# A nanobody against a bacterial sulfur carrier protein

The starting design is a nanobody modelled against the sulfur carrier subunit of bacterial molybdopterin synthase.

Target sequence: MPQVTVALPSLLAGIVGGARTLAIEADTLAGALGELVRRYPALKVHLFDESGAFRQHVLCFHNEESTRWLGSLDRPLAAGDAITIMQAVSGGA

Starting nanobody: QVQLVETGGGLVQAGGSLRLSCAASGNISDFIFMGWYRQAPGKQRELVAAITRGGKTRYADSVQGRFTISRDNAKNAVYLQMNSLTPEDTAVYFCNADELIDRDDLIIYIYWGQGTQVTVSS

The two are predicted to dock like this:
Amino acid sequence: MPQVTVALPSLLAGIVGGARTLAIEADTLAGALGELVRRYPALKVHLFDESGAFRQHVLCFHNEESTRWLGSLDRPLAAGDAITIMQAVSGGA
Amino acid sequence: QVQLVETGGGLVQAGGSLRLSCAASGNISDFIFMGWYRQAPGKQRELVAAITRGGKTRYADSVQGRFTISRDNAKNAVYLQMNSLTPEDTAVYFCNADELIDRDDLIIYIYWGQGTQVTVSS
Repeated sequence: MPQVTVALPSLLAGIVGGARTLAIEADTLAGALGELVRRYPALKVHLFDESGAFRQHVLCFHNEESTRWLGSLDRPLAAGDAITIMQAVSGGA
Repeated sequence: QVQLVETGGGLVQAGGSLRLSCAASGNISDFIFMGWYRQAPGKQRELVAAITRGGKTRYADSVQGRFTISRDNAKNAVYLQMNSLTPEDTAVYFCNADELIDRDDLIIYIYWGQGTQVTVSS
């Protein structure tokens, strides 16, 4: 399984012991997010709503691509890929 | 502060073309993501096309091959060329952009335009 990095916003870093970047091995983006939540269950409620979708204020990028434009999170990972969790502030409603 | 304004919507017959423009105002240095979404009556807003800072593009399956997104960083603008339009493309089209405002804390501002109506008659 390829090793990728997961970057977390500072507000969530406390849940993972202060680390801003984690190394995760997974074959797909969905697998990496599942492994992240398996290791740190408290992250689940901060990242996902009750339906399993990302919360409105949470963005996830695979390299440059936002998950908002992906049809499926089953996309394959390559070694050295970056997953970046960001927090959104709405500029309007 | 950034304002996004869409233009170019209107009424067109099936098979026709339209070009949407979205102009961003203000001092913008780090739009990492820009895109077009649409919302038809009674439906949820859906992604139509997106473009990254590096120029990588993504399209919804329903518009692939007919629509082209492009951006002009010098004009702070993004465009959607829509060809071979069908009545199913009728919707309000919204411009969207993400500005990375805090690289250390990974914070993004999300901007939406007011929308422009596109109506395709049969």

Numbering runs sequentially along each chain, not by an antibody scheme. The binder's CDR3 lies along the target's last strand and tail, where binder residues 106, 108 and 110 form backbone hydrogen bonds. CDR1, CDR2 and framework Leu47 meet the target around Phe61, Glu64, Glu65 and Trp69.

Every structure and outcome here comes from computation, not from an assay. Each trial makes replacements in the binder and is compared with the parent sequence, the best design so far.

## The Trp69 face and the neighbouring strand

Trial 1. Binder Ala50 rests on target Trp69, and Ile107 grazes Gln87 and Val89. Leu106 fills a patch formed by target Ala7, Leu8, Pro9, Thr84 and Met86. Rate Ala50Ile + Leu106Ile + Ile107Ala as positive, negative or null for affinity.

Prediction: Strongly negative, most likely. No reliable bound structure emerges. Isoleucine branches nearer the backbone than leucine and may fit the patch poorly, though any of the replacements could be responsible.

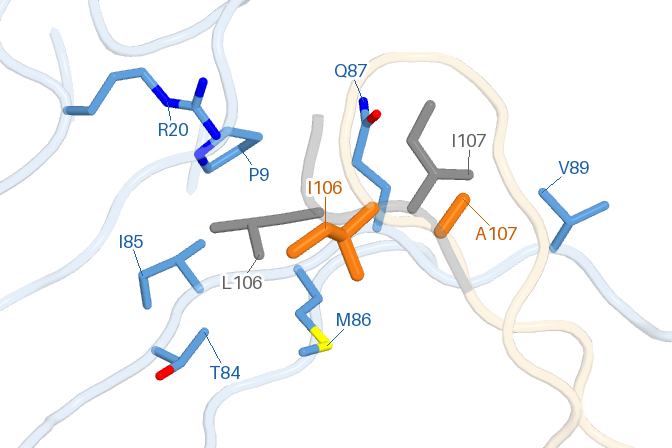
Leu106Ile + Ile107Ala near target Pro9, Met86 and Val89, with old side chains gray, new ones orange and target residues blue. Each close-up shows one of several predicted models, with close polar atoms joined by dashes; some don't hold up in repeat predictions, and the text doesn't count them.

Trial 2. Binder Ile32 contacts target Phe61 and Met86, and Leu106 shares Met86. What's the likely effect of Ile32Val + Leu106Glu?

Prediction: Likely a large loss in binding. The binder has no dependable placement. Burying a carboxylate in a mostly nonpolar patch is a plausible cause.

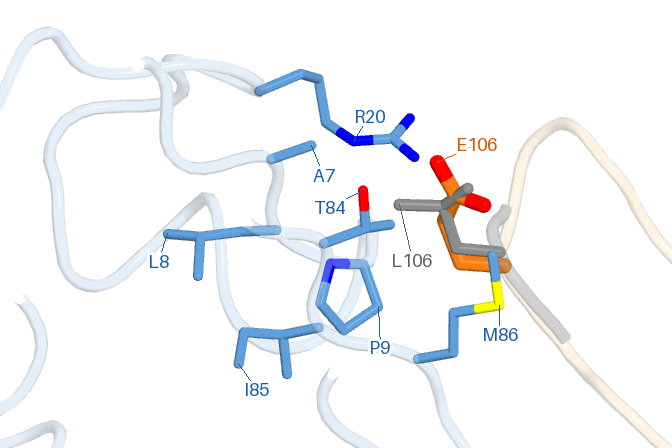
Leu106Glu near target Ala7, Pro9 and Met86.

Trial 3. Binder Phe33 lies against target Ser66 and Trp69, Gly54 skims Glu64, and Asn96 has no steady partner. Does Phe33Trp + Gly54Pro + Asn96Arg reduce affinity?

Prediction: No, it leaves it about as is, and the parent sequence stays. Trp33 meets target Phe61 and Trp69, Pro54 meets Glu64, and Arg96 finds no partner. Binder Thr52 loses Glu64 and Asp98 loses its salt bridge to Arg68, perhaps cancelling the new packing.

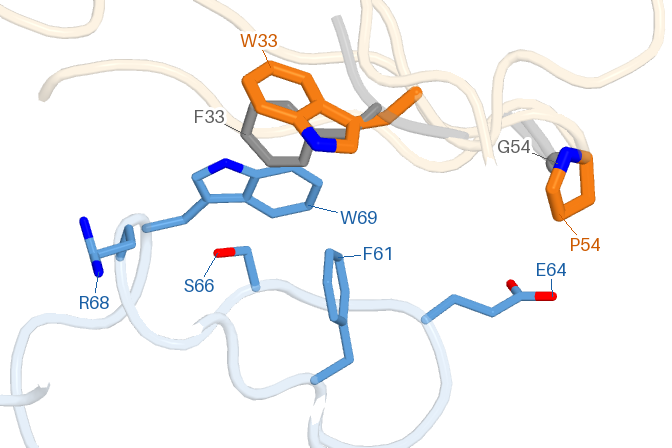
Phe33Trp + Gly54Pro near target Phe61, Glu64 and Trp69.

Trial 4. Binder Ala50 sits on target Trp69, and Leu106 in the Ala7/Met86 patch. Rate Ala50Thr + Leu106Ile for affinity.

Prediction: Negative, most likely. The complex is again uncertain. Since Ile107 is intact here, crowding at 50 or a misfit at 106 appears sufficient to do harm.

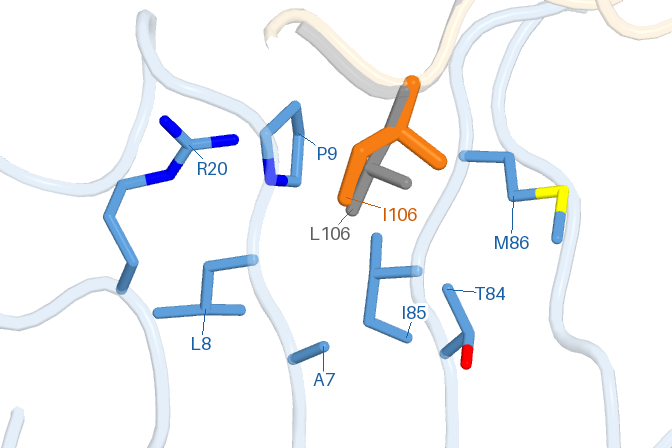
Leu106Ile near target Leu8, Pro9 and Met86.

Trial 5. Binder Arg58 forms a salt bridge with target Glu65 and lies on Trp69, close to the like-charged Arg75. Binder Asp105 hydrogen-bonds to Ser10. What's the likely effect of Arg58Lys + Asp105Gly?

Prediction: Likely a loss in binding. Lys58 only brushes Glu65 and Trp69, and Gly105 gives up the hydrogen bond. Arginine's flat guanidinium group may pair with an acid and cover a ring in a way lysine cannot.

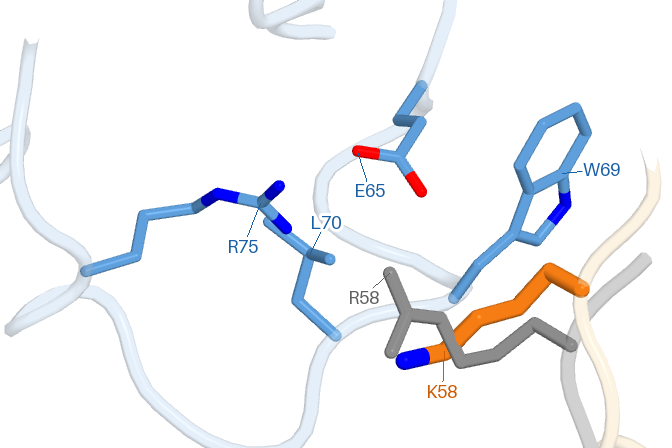
Arg58Lys near target Glu65, Trp69 and Arg75.

Trial 6. Binder Ile32 touches target Phe61 and Met86, Thr52 hydrogen-bonds to Glu64, and Asp98 pairs with Arg68. Does Ile32Leu + Thr52Val + Asp98Val reduce affinity?

Prediction: No, it raises it, and this becomes the parent sequence. Leu32 keeps Met86, Val52 settles on Trp69, and Val98 lightly touches Leu59 and Arg68. Binder Asp105 gains a backbone hydrogen bond to Ser10. Nonpolar packing may outweigh the lost polar pairs, which compete with water.

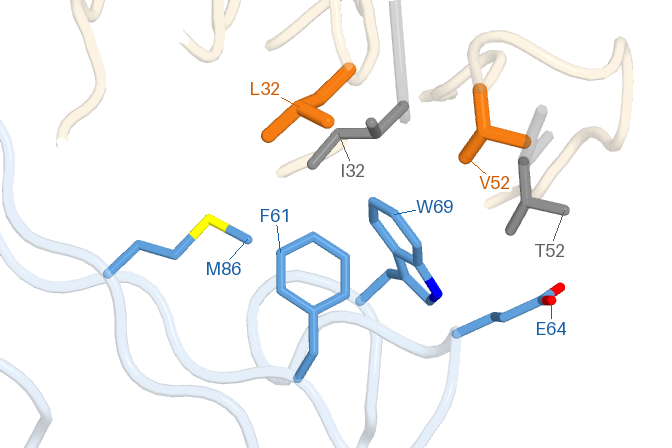
Ile32Leu + Thr52Val near target Phe61, Trp69 and Met86.

## CDR3 along the target's last strand

Trial 7. Binder Phe33 now contacts target Leu59, Phe61 and Trp69, Val98 grazes Leu59 and Arg68, and Leu106 holds its patch. Rate Phe33Ile + Val98Pro + Leu106Phe for affinity.

Prediction: Strongly negative, most likely. The model cannot place the binder with confidence. A ring may be too bulky at 106, and proline could distort the base of CDR3.

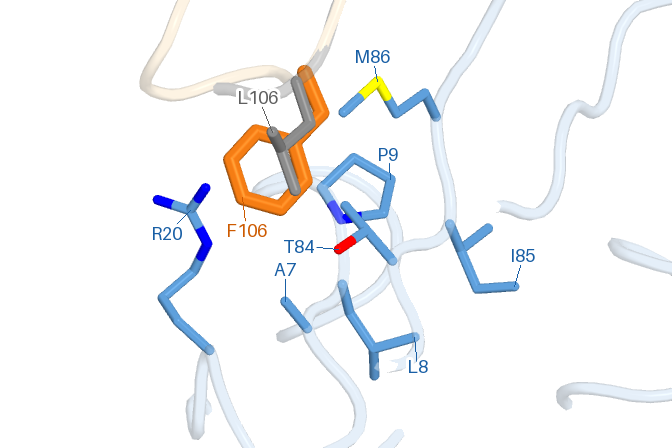
Leu106Phe near target Ala7, Thr84 and Met86.

Trial 8. Binder Val98 lies near target Leu59, while Asp105 bonds to Ser10 and pairs with Arg20. Binder Ile108 packs against Leu59, Met86, Gln87 and Ala88, its backbone bonded to Gln87 and Val89. What's the likely effect of Val98Ile + Asp105Ser + Ile108His?

Prediction: Likely a large loss in binding. No convincing complex forms. Histidine's polar ring may suit this hydrophobic site badly, and serine cannot keep the salt bridge.

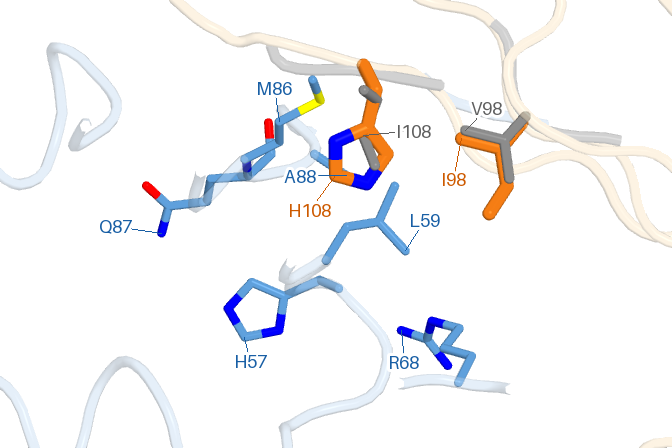
Ile108His + Val98Ile near target Leu59, Arg68 and Met86.

Trial 9. Binder Asp104 makes a backbone hydrogen bond to target Arg20, and Leu106 and Ile108 flank Met86. Does Asp104Tyr + Leu106Arg + Ile108Asn reduce affinity?

Prediction: Yes, it reduces it sharply. The binding mode is unresolved. Both aliphatic side chains become polar, probably removing the packing that supports the paired backbones.

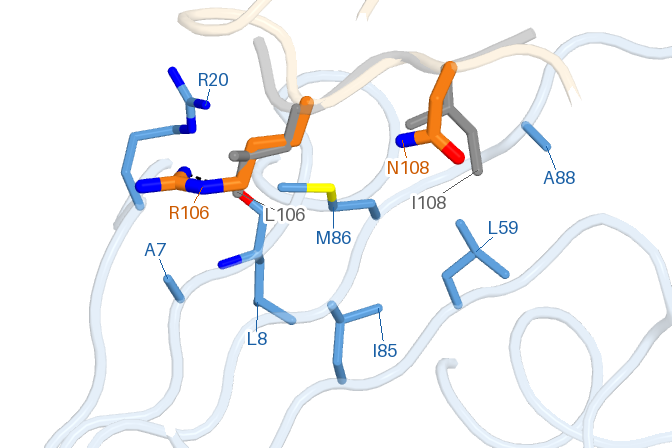
Leu106Arg + Ile108Asn near target Ala7, Leu59 and Met86.

Trial 10. Binder Phe33 touches target Leu59, Phe61 and Trp69, Asp104 bonds to Arg20, and Leu106 occupies the Ala7/Met86 patch. Rate Phe33Leu + Asp104Tyr + Leu106Glu for affinity.

Prediction: Strongly negative, most likely. There is no trustworthy structure to inspect. Glu106 fares as it does in trial 2 with different companions, making it the leading suspect.

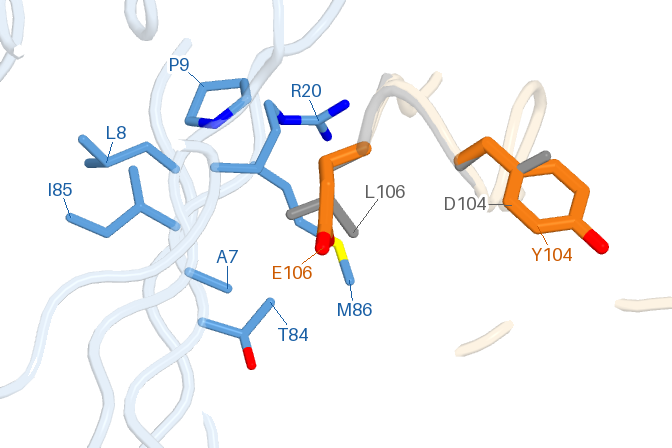
Leu106Glu + Asp104Tyr near target Pro9, Arg20 and Met86.

Trial 11. Binder Asp105 engages target Ser10 and Arg20, Tyr109 lies on Val89 and Gly91, and Ile110 touches Ala88. What's the likely effect of Asp105Tyr + Tyr109Trp + Ile110Tyr?

Prediction: Likely a large loss in binding. Tyr105 keeps Ser10 but loses the salt bridge, Trp109 covers Val89 and Ser90, and Tyr110 hydrogen-bonds to target Arg68 and the Gln56 backbone. Binder Ile108 loses its backbone bond to Val89, suggesting that the larger rings disturb the strand pairing.

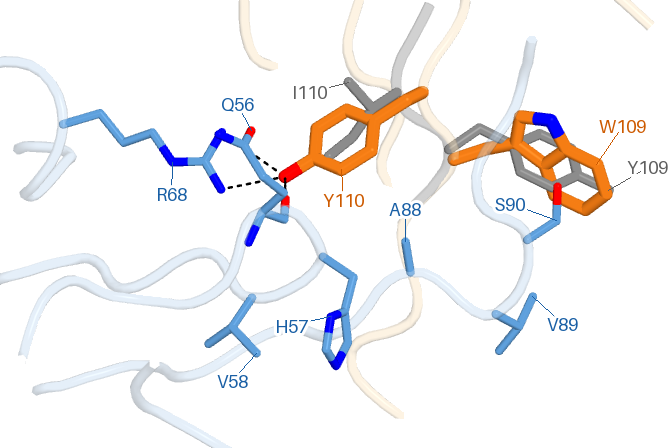
Ile110Tyr + Tyr109Trp near target Gln56, Arg68 and Val89.

Trial 12. Binder Leu106 and Ile108 both pack against target Met86 and bond to the Gln87 backbone. Does Leu106Val + Ile108Leu reduce affinity?

Prediction: Yes, it reduces it greatly. No reliable placement remains, although both side chains are still aliphatic. Shape seems to matter: valine has less reach, and leucine lacks the beta branch that favors extended strands.

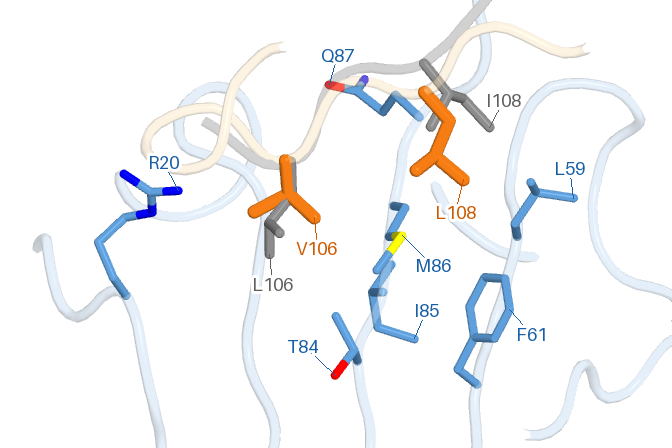
Leu106Val + Ile108Leu near target Leu59, Thr84 and Met86.

## The Phe61 region and the target's tail

Trial 13. Binder Phe33 contacts target Leu59, Phe61 and Trp69, Gly54 has no steady contact, and Tyr109 covers Val89 and Gly91. Rate Phe33Tyr + Gly54Arg + Tyr109Arg for affinity.

Prediction: Positive, most likely, so this becomes the parent sequence. Tyr33 keeps Phe61 and Trp69, Arg54 lies against Glu64, and Arg109 keeps Val89. Binder Tyr37 gains a hydrogen bond to Trp69 and Leu32 regains Phe61, while Asp105 loses its salt bridge. Positive charge near the target's glutamates may help, but no replacement is tested alone.

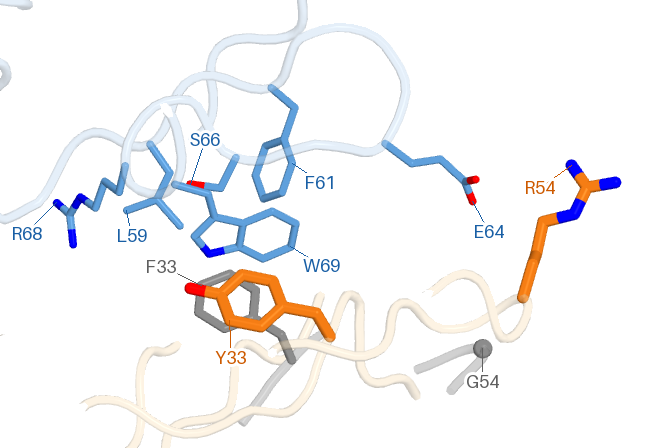
Phe33Tyr + Gly54Arg near target Phe61, Glu64 and Trp69.

Trial 14. Binder Tyr33 rests on target Phe61 and Trp69, and Ile108 on Leu59, Met86, Gln87 and Ala88. What's the likely effect of Tyr33Thr + Ile108Val?

Prediction: Likely a gain in binding, and this is the new parent sequence. Thr33 keeps only Trp69. Val108, still beta-branched, retains Leu59, Met86, Ala88 and the backbone pairing, while binder Asp105 loses its backbone bond to Ser10. The contacts do not explain the gain.

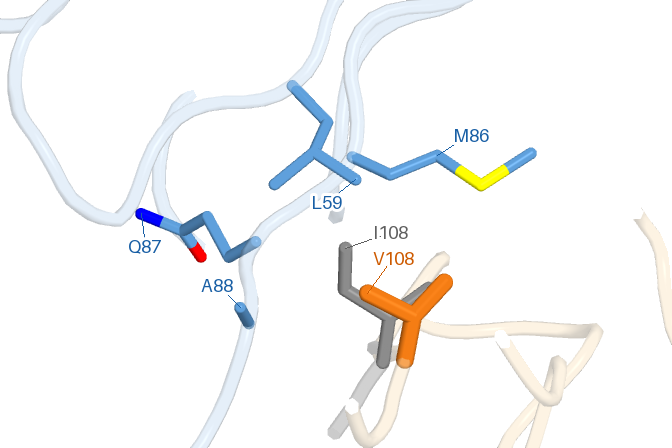
Ile108Val near target Leu59, Met86 and Ala88.

Trial 15. Binder Leu106 fills the target's Ala7/Met86 patch, Ile107 touches Val89, and Val108 sits among Leu59, Met86 and Ala88. Does Leu106Tyr + Ile107Val + Val108Lys reduce affinity?

Prediction: Yes, it reduces it severely. The binder's position becomes uncertain. A bulky ring at 106 and a charge at 108 probably both conflict with these nonpolar sites.

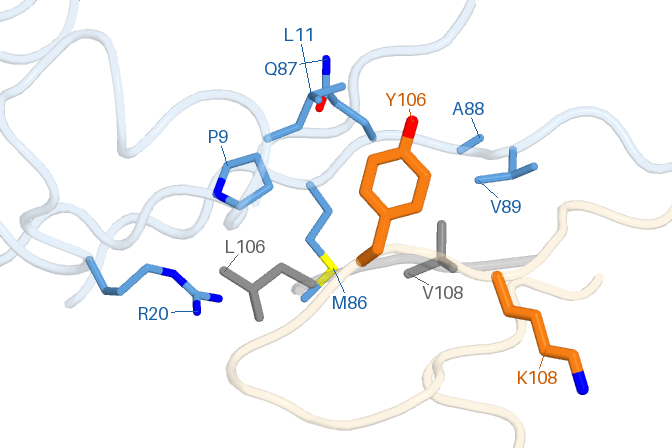
Leu106Tyr + Val108Lys near target Pro9, Met86 and Ala88.

Trial 16. Binder Ala50 contacts target Trp69, Ile107 contacts Val89, and Ile110 contacts Leu59 and Ala88. Rate Ala50Ile + Ile107Leu + Ile110Phe for affinity.

Prediction: Negative, most likely. Ile50 stays on Trp69, Leu107 adds Gln87, and Phe110 trades Ala88 for Arg68 and Gly92. Binder Tyr37 and Val52 both lose Trp69, so extra bulk at 50 may push that ring away.

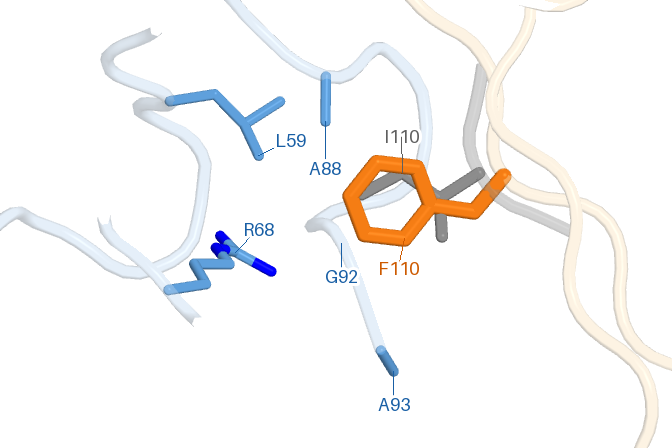
Ile110Phe near target Leu59, Arg68 and Gly92.

Trial 17. Binder Leu32 touches target Phe61 and Met86, Ala50 touches Trp69, and Leu106 spans its patch. What's the likely effect of Leu32Asn + Ala50Gly + Leu106Val?

Prediction: Likely a large loss in binding. Asn32 and Gly50 hardly reach the old partners. Val106 keeps its backbone bond, Pro9 and Met86, but loses Ala7, Leu8 and Thr84. New contacts with the target's tail apparently cannot make up for the thinner packing.

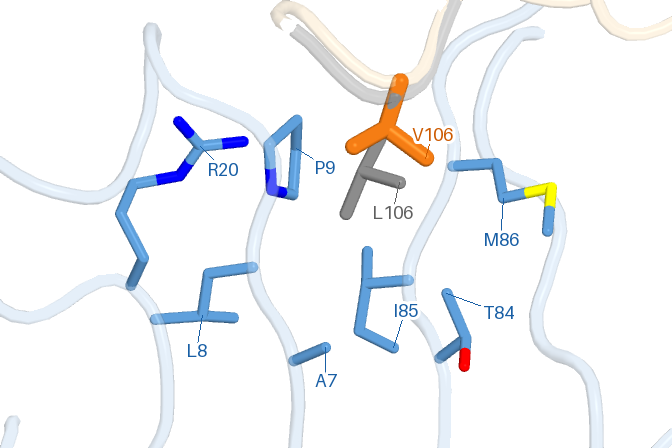
Leu106Val near target Ala7, Pro9 and Met86.

Trial 18. Binder Lys56 forms a salt bridge with target Glu65, and Val108 packs against Leu59, Met86 and Ala88. Does Lys56Ser + Val108Met reduce affinity?

Prediction: Yes, it reduces it substantially. Ser56 has no steady partner. Met108 keeps valine's contacts and adds Gln87, but binder Leu32 loses Phe61. The missing salt bridge, methionine's flexibility, or both may be responsible.

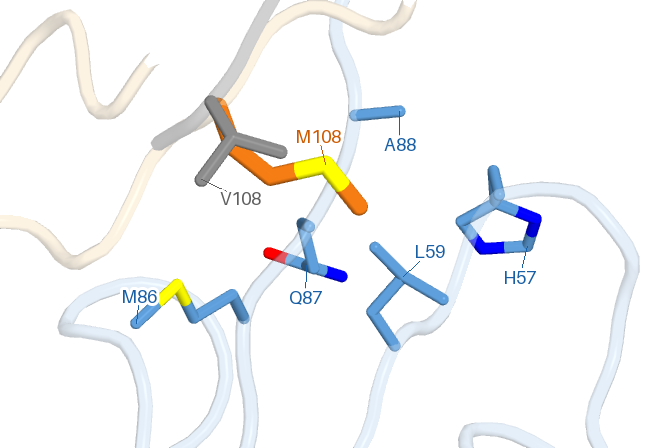
Val108Met near target Leu59, Met86 and Gln87.

## The whole interface

The best design comes from trial 14 and is predicted to bind far better than the start, with a confidently modelled interface. It carries Ile32Leu, Phe33Thr, Thr52Val, Gly54Arg, Asp98Val, Ile108Val and Tyr109Arg.

Final nanobody: QVQLVETGGGLVQAGGSLRLSCAASGNISDFLTMGWYRQAPGKQRELVAAIVRRGKTRYADSVQGRFTISRDNAKNAVYLQMNSLTPEDTAVYFCNAVELIDRDDLIVRIYWGQGTQVTVSS

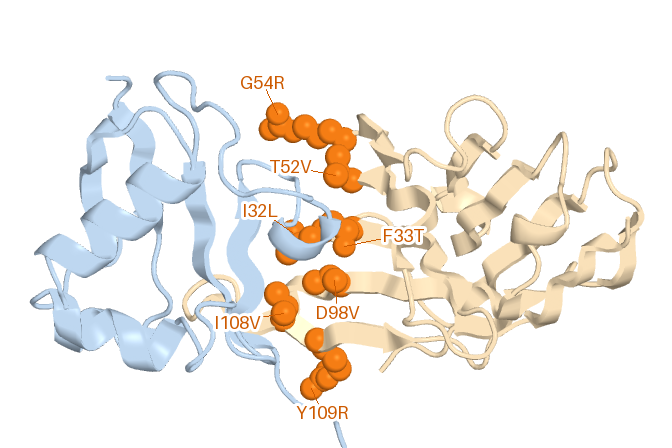
The final complex, with the target pale blue, the binder pale orange and side chains that differ from the start as orange spheres.

The predictions favor a CDR3 that pairs its backbone with target Gln87 and Val89 and lays aliphatic side chains alongside. They favor leucine at binder 106 for the Ala7/Met86 patch, valine or isoleucine at 108, and isoleucine at 110. Every trial that replaces Leu106 loses, though always with other replacements present.

On the adjoining face, they favor binder Leu32 against target Phe61 and Met86, and Val98 against Leu59. Target Trp69 suits compact binder side chains at 33, 50 and 52, plus a hydrogen bond from Tyr37. Binder Arg54, Lys56 and Arg58 complement target Glu64 and Glu65. The predictions disfavor polar groups or rings at binder 106 and 108, rings at 110, anything larger or smaller than alanine among the residues tried at 50, and giving up the salt bridges to Glu65.